Engineer: The site on this HIT domain-containing protein from an unclassified Aureimonas is mostly helical and mixes hydrophobic side chains with charged ones. How does a nanobody cover the oily parts while giving the polar groups suitable partners?

The target sequence is: MQAASDHELDARLRADTFPVLDLPLSQLLLMNDRRWPWAILVPRRPGITELFDLDEADRHQLDAEACRVAQALKTLAGAEKMNIATLGNVVRQFHLHVVARSSGDANWPAPVWGFGSRQAYSPFEAEATVARLQESLS

The starting nanobody is: EVQLQASGGGLVQAGGSLRLSCAASRSIDIDYAMGWYRQAPGKQRELVASILPSGKKTYPDSVKGRFAISRDNAENTVYLQMNSLKPEDTAVYYCNTFEVFKGTFWGQGTQVTVSS

In silico complex, binder last:
Amino acid sequence: MQAASDHELDARLRADTFPVLDLPLSQLLLMNDRRWPWAILVPRRPGITELFDLDEADRHQLDAEACRVAQALKTLAGAEKMNIATLGNVVRQFHLHVVARSSGDANWPAPVWGFGSRQAYSPFEAEATVARLQESLS
Amino acid sequence: EVQLQASGGGLVQAGGSLRLSCAASRSIDIDYAMGWYRQAPGKQRELVASILPSGKKTYPDSVKGRFAISRDNAENTVYLQMNSLKPEDTAVYYCNTFEVFKGTFWGQGTQVTVSS
């Protein structure tokens, strides 16, 4: 794995997430909202704002990484479904959401975006969650 | 669902020691992180010790060097050894367990009172 020296994580993403690990292409983040098991993949390529800004090889790699993370998250959470999506209206840097969903979770069956108020992890909960994700993906 | 039972609180003079226990209804070694918190009157609940499934332990500066968390997986029990107690350590102490992506479960509190 080789870090991209020109890549910089958007300040809002950095503020709203915890770093988990680096995959071959993507930086993996945990969204700081314990209402849902919610990871974010950010390809370590400078200047990417849309999915199509990635070349074909990187898009294939991103897809493989998204599947790997989604399977891990589904297993850890015992979830019914995975939601995978990208938006970008506020944070323009390209990032891919991977969210585990189950009947009765917050806002079910609607998407998580825009619903309610964030419920942050405590530092203890964040550390435990990051460690468990690192273990599952190593 | 894990059920937690905290015990060991009481009245102790400043400089003294107490050992709190938190017994879990099932195994605490694989998917659980355990923590001790305290809440003094009029203040917010604060973490005083945690232990991850890996065994990694964390303490805030206010208790570092005086408090020690440990775990006995065979007894499904977590301990908090509190030494060099100060009147400012007076609080209700709570244990909890956090199961990643499944939730946080709290035990009943136990009162610790440190007199000068």
């Amino acid at each position: 794995m080789q870090a991209a020296s020109d890549h910089e994580l958007d300040a809002r993403l950095r503020a709203d997430t915890f770093p988990v690990l680096d995959l071959p292409l993507s930086q993996l983040l945990l969204m700081n909202d314990r209402r849902w098991p919610w990871a974010i993949l950010v390809p370590r390529r400078p200047g990417i704002t849309e999915l199509f800004d990635l070349d074909e090889a990187d898009r294939h790699q991103l897809d493989a990484e998204a599947c790997r993370v989604a399977q891990a998250l589904k297993t850890l959470a015992g979830a019914e479904k995975m939601n995978i999506a990208t938006l970008g209206n506020v944070v323009r840097q390209f990032h891919l959401h991977v969210v585990a969903r189950s009947s009765g979770d917050a806002n079910w069956p609607a998407p998580v975006w825009g619903f309610g108020s964030r419920q942050a992890y405590s530092p203890f909960e964040a550390e435990a969650t990051v460690a468990r994700l690192q273990e599952s993906l190593s | 669902e894990v059920q937690l039972q905290a015990s060991g609180g009481g009245l102790v003079q400043a400089g003294g020691s107490l050992r709190l226990s938190c017994a879990a209804s099932r195994s605490i070694d694989i998917d659980y992180a355990m923590g001790w918190y305290r809440q003094a009157p009029g203040k917010q609940r604060e973490l005083v010790a945690s232990i991850l499934p890996s065994g990694k332990k964390t303490y805030p500066d206010s208790v570092k060097g005086r408090f020690a968390i440990s775990r006995d997986n065979a007894e499904n029990t977590v301990y908090l050894q509190m030494n060099s107690l100060k009147p400012e350590d007076t609080a209700v102490y709570y244990c909890n367990t956090f199961e990643v992506f499944k939730g946080t479960f709290w035990g009943q509190g136990t009162q610790v009172t440190v007199s000068s």

Analyst: The structures and binding effects here are all model predictions, so experiments might show something different. Residues are numbered sequentially along each chain, without an antibody numbering scheme.

Engineer: The first candidate changes the binder's Ile51 to Tyr, Phe98 to Leu and Val100 to Thr. On the target, Ile51 grazes Phe124, Phe98 rests on Glu125 and Ala128, and Val100 meets Thr129 and Arg132. What happens?

Analyst: The combination is predicted to be neutral, so the starting design stays. Thr100 keeps both contacts, Leu98 keeps only target Glu125, and Tyr51 has no stable partner. The lost contacts seem to matter little here.

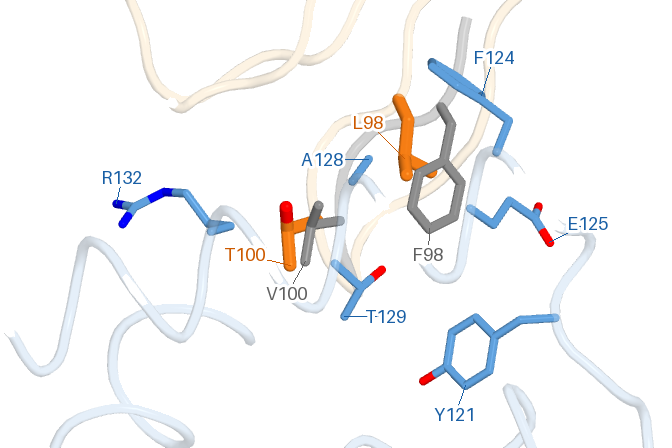
Phe98 to Leu and Val100 to Thr, with old side chains gray, new ones orange, and target residues including Glu125, Ala128, Thr129 and Arg132 blue. The close-ups each come from a single predicted structure, whose polar contacts are dashed; the text follows the consensus of the predictions, so the two can differ.

Engineer: What about Thr58 to Lys in CDR2, where threonine just brushes target Glu127?

Analyst: Predicted affinity is essentially unchanged, and the edit is dropped. Lys58 forms a salt bridge with Glu127, but the attraction may only repay the cost of taking both charges partly out of water.

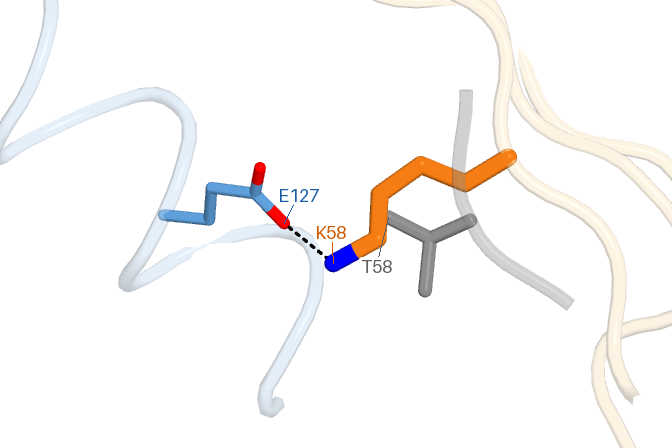
Thr58 to Lys beside target Glu127.

Engineer: Next come Gly35 to Pro, Ser50 to Tyr and Phe101 to Leu. Gly35 skims target Phe124 and Ser50 lies against it, while Phe101 in CDR3 sits among target Pro37, Leu73, Leu76, Ala77, Thr129 and Leu133.

Analyst: The modelled interaction gets much weaker, and the binder has no reliable placement. Leucine may underfill that largely hydrophobic pocket, but proline could also distort the binder, or tyrosine crowd Phe124.

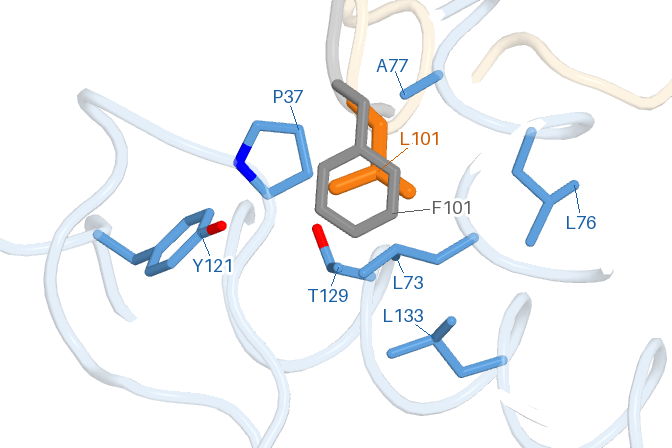
Phe101 to Leu with target Pro37, Leu73, Leu76, Ala77 and Leu133.

Engineer: And Phe101 to Ile alone, in that same pocket?

Analyst: That is a large predicted loss, again without a dependable bound structure. This time one edit is responsible, suggesting that a smaller, branched hydrophobic group cannot replace the ring's reach and flat shape.

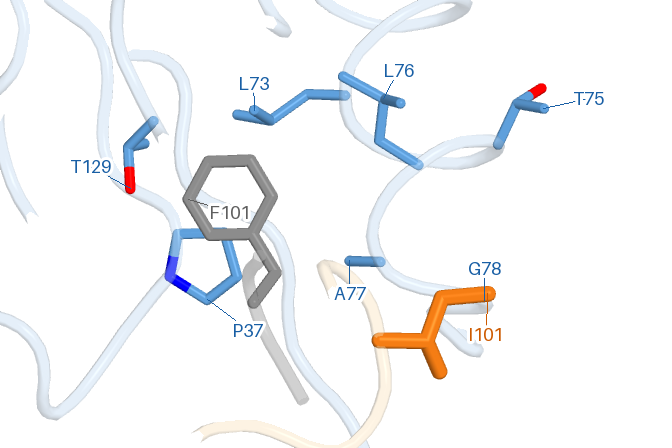
Phe101 to Ile, laid onto the earlier design's pose, with target Pro37, Leu73, Leu76 and Ala77.

Engineer: Suppose Ser50 to Ala, Phe98 to Leu and Phe101 to Leu come together. The old residues touch, respectively, the target's Phe124, its Glu125 and Ala128, and its pocket.

Analyst: Predicted affinity decreases sharply, and the docking is too uncertain to assign contacts. Losing the Phe101 ring is the likeliest cause, since Leu98 also appears in a neutral candidate, though the edits are not separated.

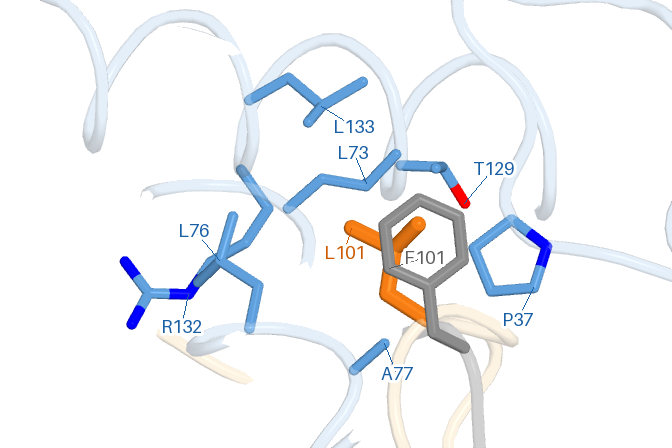
Phe101 to Leu with target Leu73, Leu76, Thr129, Arg132 and Leu133.

Engineer: How about Ala33 to Tyr, Met34 to Ile and Lys102 to Thr? In CDR1, Ala33 presses on target Phe124 and Met34 grazes it. Lys102 lightly touches target Leu76 and Ala77.

Analyst: The set is predicted to be strongly deleterious. Tyr33 reaches target Phe124 and Ala128, and binder Leu52 picks up Phe124, while Ile34 and Thr102 make no lasting contact. These contacts do not readily explain the loss, though tyrosine may be too bulky here.

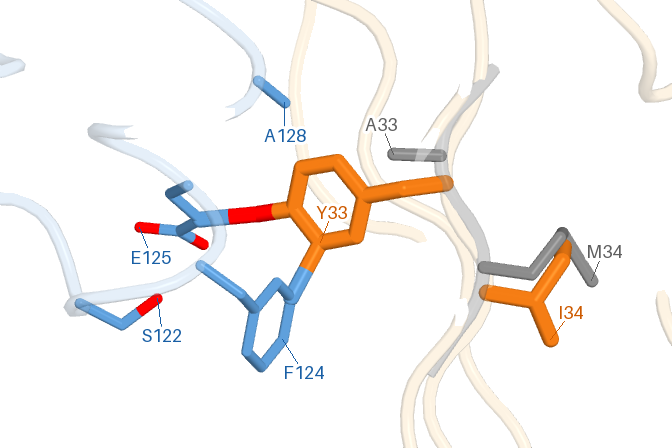
Ala33 to Tyr and Met34 to Ile near target Phe124 and Ala128.

Engineer: What does Val100 to Thr do by itself, where valine lies against target Thr129 and Arg132?

Analyst: It is predicted to be neutral. Threonine retains both contacts, probably because it has nearly the same size and branching as valine.

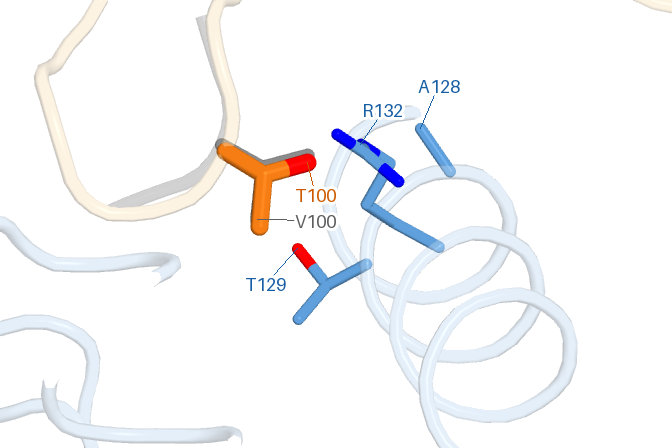
Val100 to Thr with target Ala128, Thr129 and Arg132.

Engineer: Another candidate combines Gly35 to Leu, Val100 to Gly and Phe101 to Met. That alters the light touch on target Phe124, the contacts with target Thr129 and Arg132, and the ring in the pocket.

Analyst: It is predicted to diminish binding greatly, and no trustworthy complex emerges. Flexible methionine may be a poor substitute for the ring, although glycine could also loosen CDR3 and leucine could crowd its neighbours.

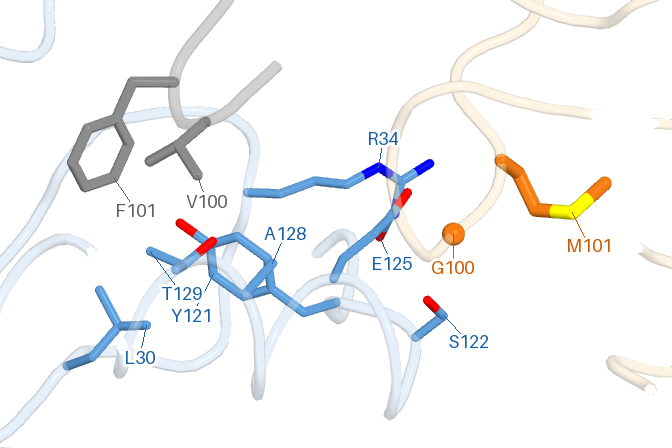
Phe101 to Met and Val100 to Gly, laid onto the earlier design's pose, with target Tyr121, Glu125, Ala128 and Thr129.

Engineer: And Met34 to Ser, where methionine only skims target Phe124?

Analyst: The modelled interaction stays about as strong. Ser34 keeps that faint touch, and binder Leu52 gains contact with Phe124. Methionine's length appears unnecessary.

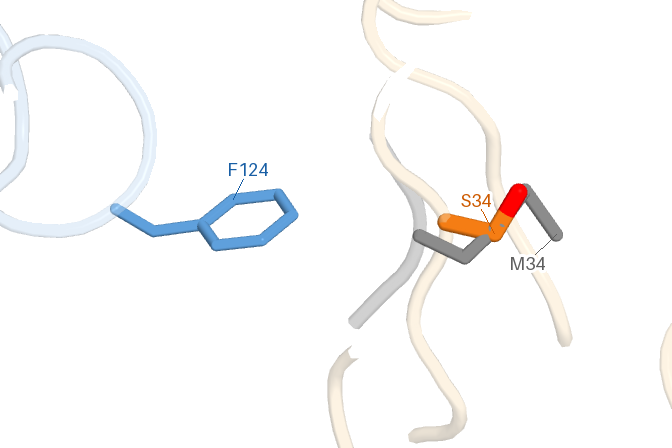
Met34 to Ser near target Phe124.

Engineer: Back at the contact with target Thr129 and Arg132, what comes of Val100 to Gln?

Analyst: Predicted affinity decreases steeply. Gln100 still meets both residues, but binder Phe101 loses target Leu133. The longer side chain may keep the neighbouring ring from seating fully.

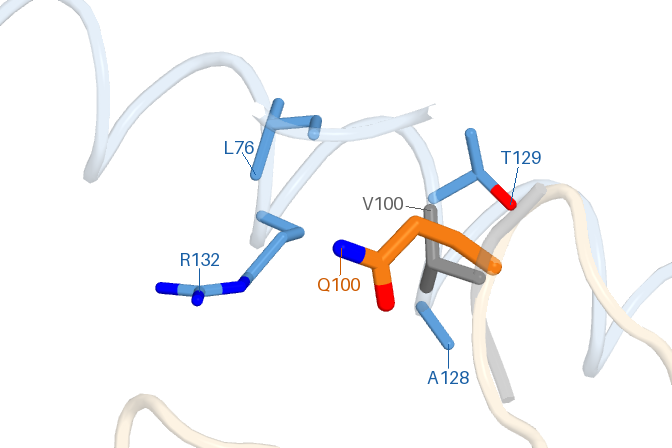
Val100 to Gln with target Leu76, Thr129 and Arg132.

Engineer: And Val100 to Ala, facing the same two target residues?

Analyst: There is no clear predicted gain or loss. Ala100 holds both contacts, and binder Leu52 adds target Phe124. Alanine, threonine and valine all fit, so compactness seems more important here than polarity.

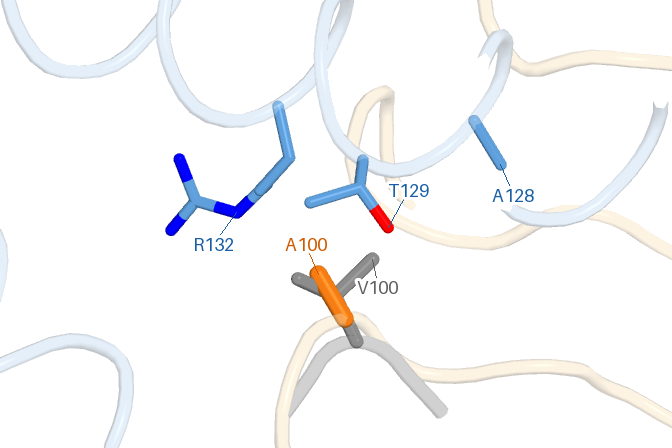
Val100 to Ala with target Ala128, Thr129 and Arg132.

Engineer: In CDR2, take Ile51 to Val, Leu52 to Arg and Lys56 to Gln. Ile51 brushes target Phe124, Leu52 covers target Glu127 and Ala128, and Lys56 lies against Glu127 in a salt bridge.

Analyst: The modelled interaction gets weaker. Arg52 takes over the salt bridge and touches Phe124, and binder Pro53 meets Glu127 and Ala128, but Val51 and Gln56 have no stable contacts. The relocated charge may not make up for the original leucine and lysine, though no single edit can be blamed.

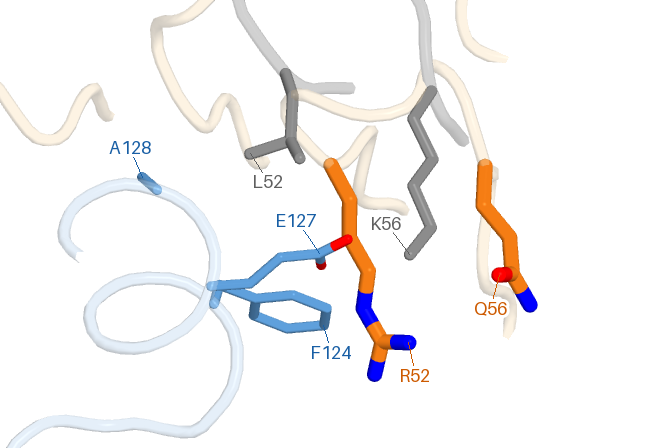
Leu52 to Arg and Lys56 to Gln with target Phe124, Glu127 and Ala128.

Engineer: What about Ala33 to Ser, where alanine sits against target Phe124?

Analyst: Predicted affinity holds steady. Serine keeps the contact, presumably because it is also small enough to fit beside the ring.

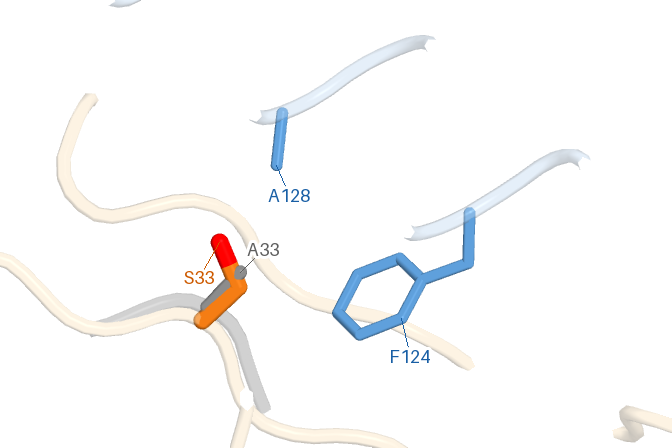
Ala33 to Ser with target Phe124 and Ala128.

Engineer: And Leu52 to Val, shortening the side chain that covers target Glu127 and Ala128?

Analyst: It is predicted to be neutral, leaving the starting nanobody as the best design so far. Val52 keeps both partners and binder Pro53 also reaches Ala128, so a shorter hydrophobic group seems sufficient.

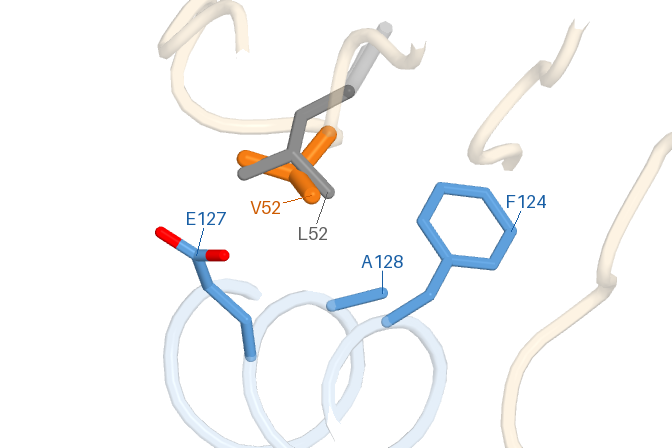
Leu52 to Val with target Phe124, Glu127 and Ala128.

Engineer: Phe98 to Tyr adds a hydroxyl to the CDR3 ring resting on target Glu125 and Ala128. How does that fare?

Analyst: It is predicted to boost binding and becomes the best design so far. Tyr98 preserves both contacts, touches target Phe124 and forms a hydrogen bond with target Thr129. The likely advantage is gaining a polar partner without giving up the ring's packing.

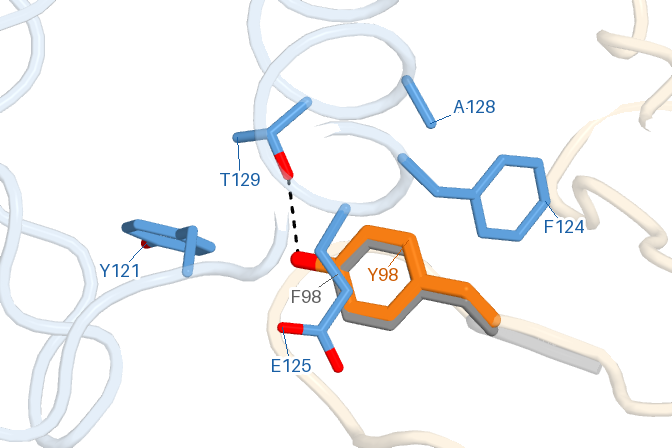
Phe98 to Tyr with target Phe124, Glu125, Ala128 and Thr129.

Engineer: On top of Tyr98 come Ile30 to Ala, Met34 to Asn and Thr104 to Ser. Ile30 grazes target Arg132, Met34 grazes target Phe124, and Thr104 makes a hydrogen bond to target Glu125.

Analyst: Predicted affinity increases, and all three edits carry forward. Ser104 keeps the hydrogen bond and Asn34 the faint touch, while Ala30 has no stable contact and Tyr98 loses Phe124. The contacts do not account for the gain.

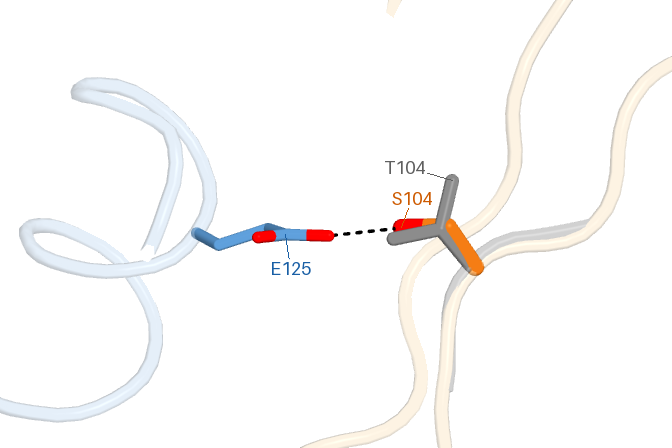
Thr104 to Ser beside target Glu125.

Engineer: What about adding Ile28 to Phe, at a CDR1 position with no consistent target contact?

Analyst: That is predicted to be beneficial, and it is kept. Phe28 has no consistent contact either, so the effect may be indirect, perhaps through the shape of the loop.

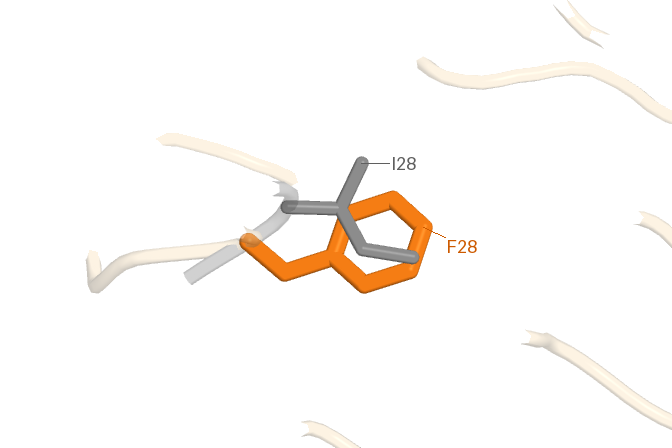
Ile28 to Phe, with no target residue close enough to be drawn.

Engineer: From there, consider Asp31 to Asn, Pro53 to Gly and Glu99 to Leu. Asp31 forms a salt bridge with target Arg132, while the other two have no regular partner on the target.

Analyst: The modelled interaction gets stronger, and the edits are retained. Asn31 makes a hydrogen bond to Arg132 in place of the salt bridge, and binder Lys102 gains one to the backbone of target Ala77. The loops may settle differently, but the credit cannot be divided among the edits.

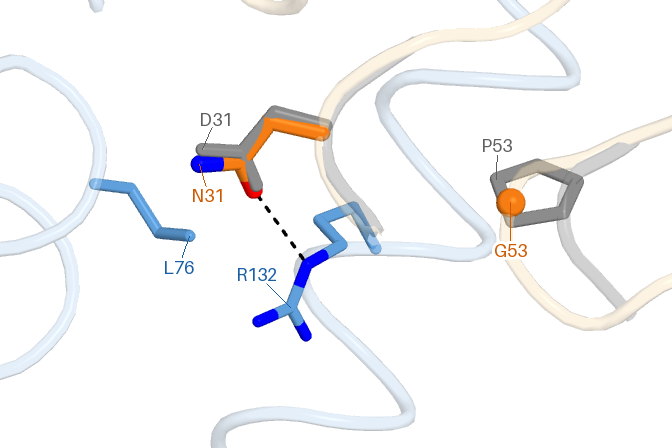
Asp31 to Asn and Pro53 to Gly with target Leu76 and Arg132.

Engineer: Which design is best overall?

Analyst: That last candidate, which has a confidently modelled interface and a large predicted gain over the start. It carries Phe28, Ala30, Asn31, Asn34, Gly53, Tyr98, Leu99 and Ser104.

Its sequence is: EVQLQASGGGLVQAGGSLRLSCAASRSFDANYANGWYRQAPGKQRELVASILGSGKKTYPDSVKGRFAISRDNAENTVYLQMNSLKPEDTAVYYCNTYLVFKGSFWGQGTQVTVSS

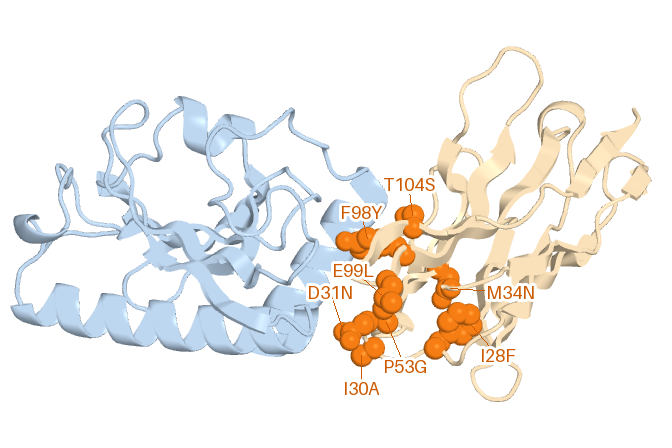
The whole final complex, with the target pale blue, the binder pale orange and the side chains that differ from the start as orange spheres.

Engineer: So what does this target want from a binder?

Analyst: The predictions favor two aromatic residues in CDR3. Phe101 fills the target pocket lined by Pro37, Leu73, Leu76, Ala77, Thr129 and Leu133, while Tyr98 lies on target Glu125 and Ala128 and makes a hydrogen bond to Thr129. Between them, position 100 suits a compact side chain such as valine, threonine or alanine.

Around that core, the favored design sets small Ala33 and Ser50, along with framework Leu47, against target Phe124, and Leu52 against target Ala128. Ala30 ends up resting on target Arg132. Hydrogen bonds link binder Asn31, Lys102 and Ser104 to the target's Arg132, Ala77 backbone and Glu125, respectively.

The predictions argue against replacing the Phe101 ring with a non-aromatic side chain or putting glutamine at 100. Less certainly, because those edits come in groups, they disfavor bulk at binder position 33 and trading Leu52 and Lys56 for arginine and glutamine. An extra salt bridge to target Glu127 brings no predicted gain, so they favor close fit and well-placed hydrogen bonds over simply adding charge pairs.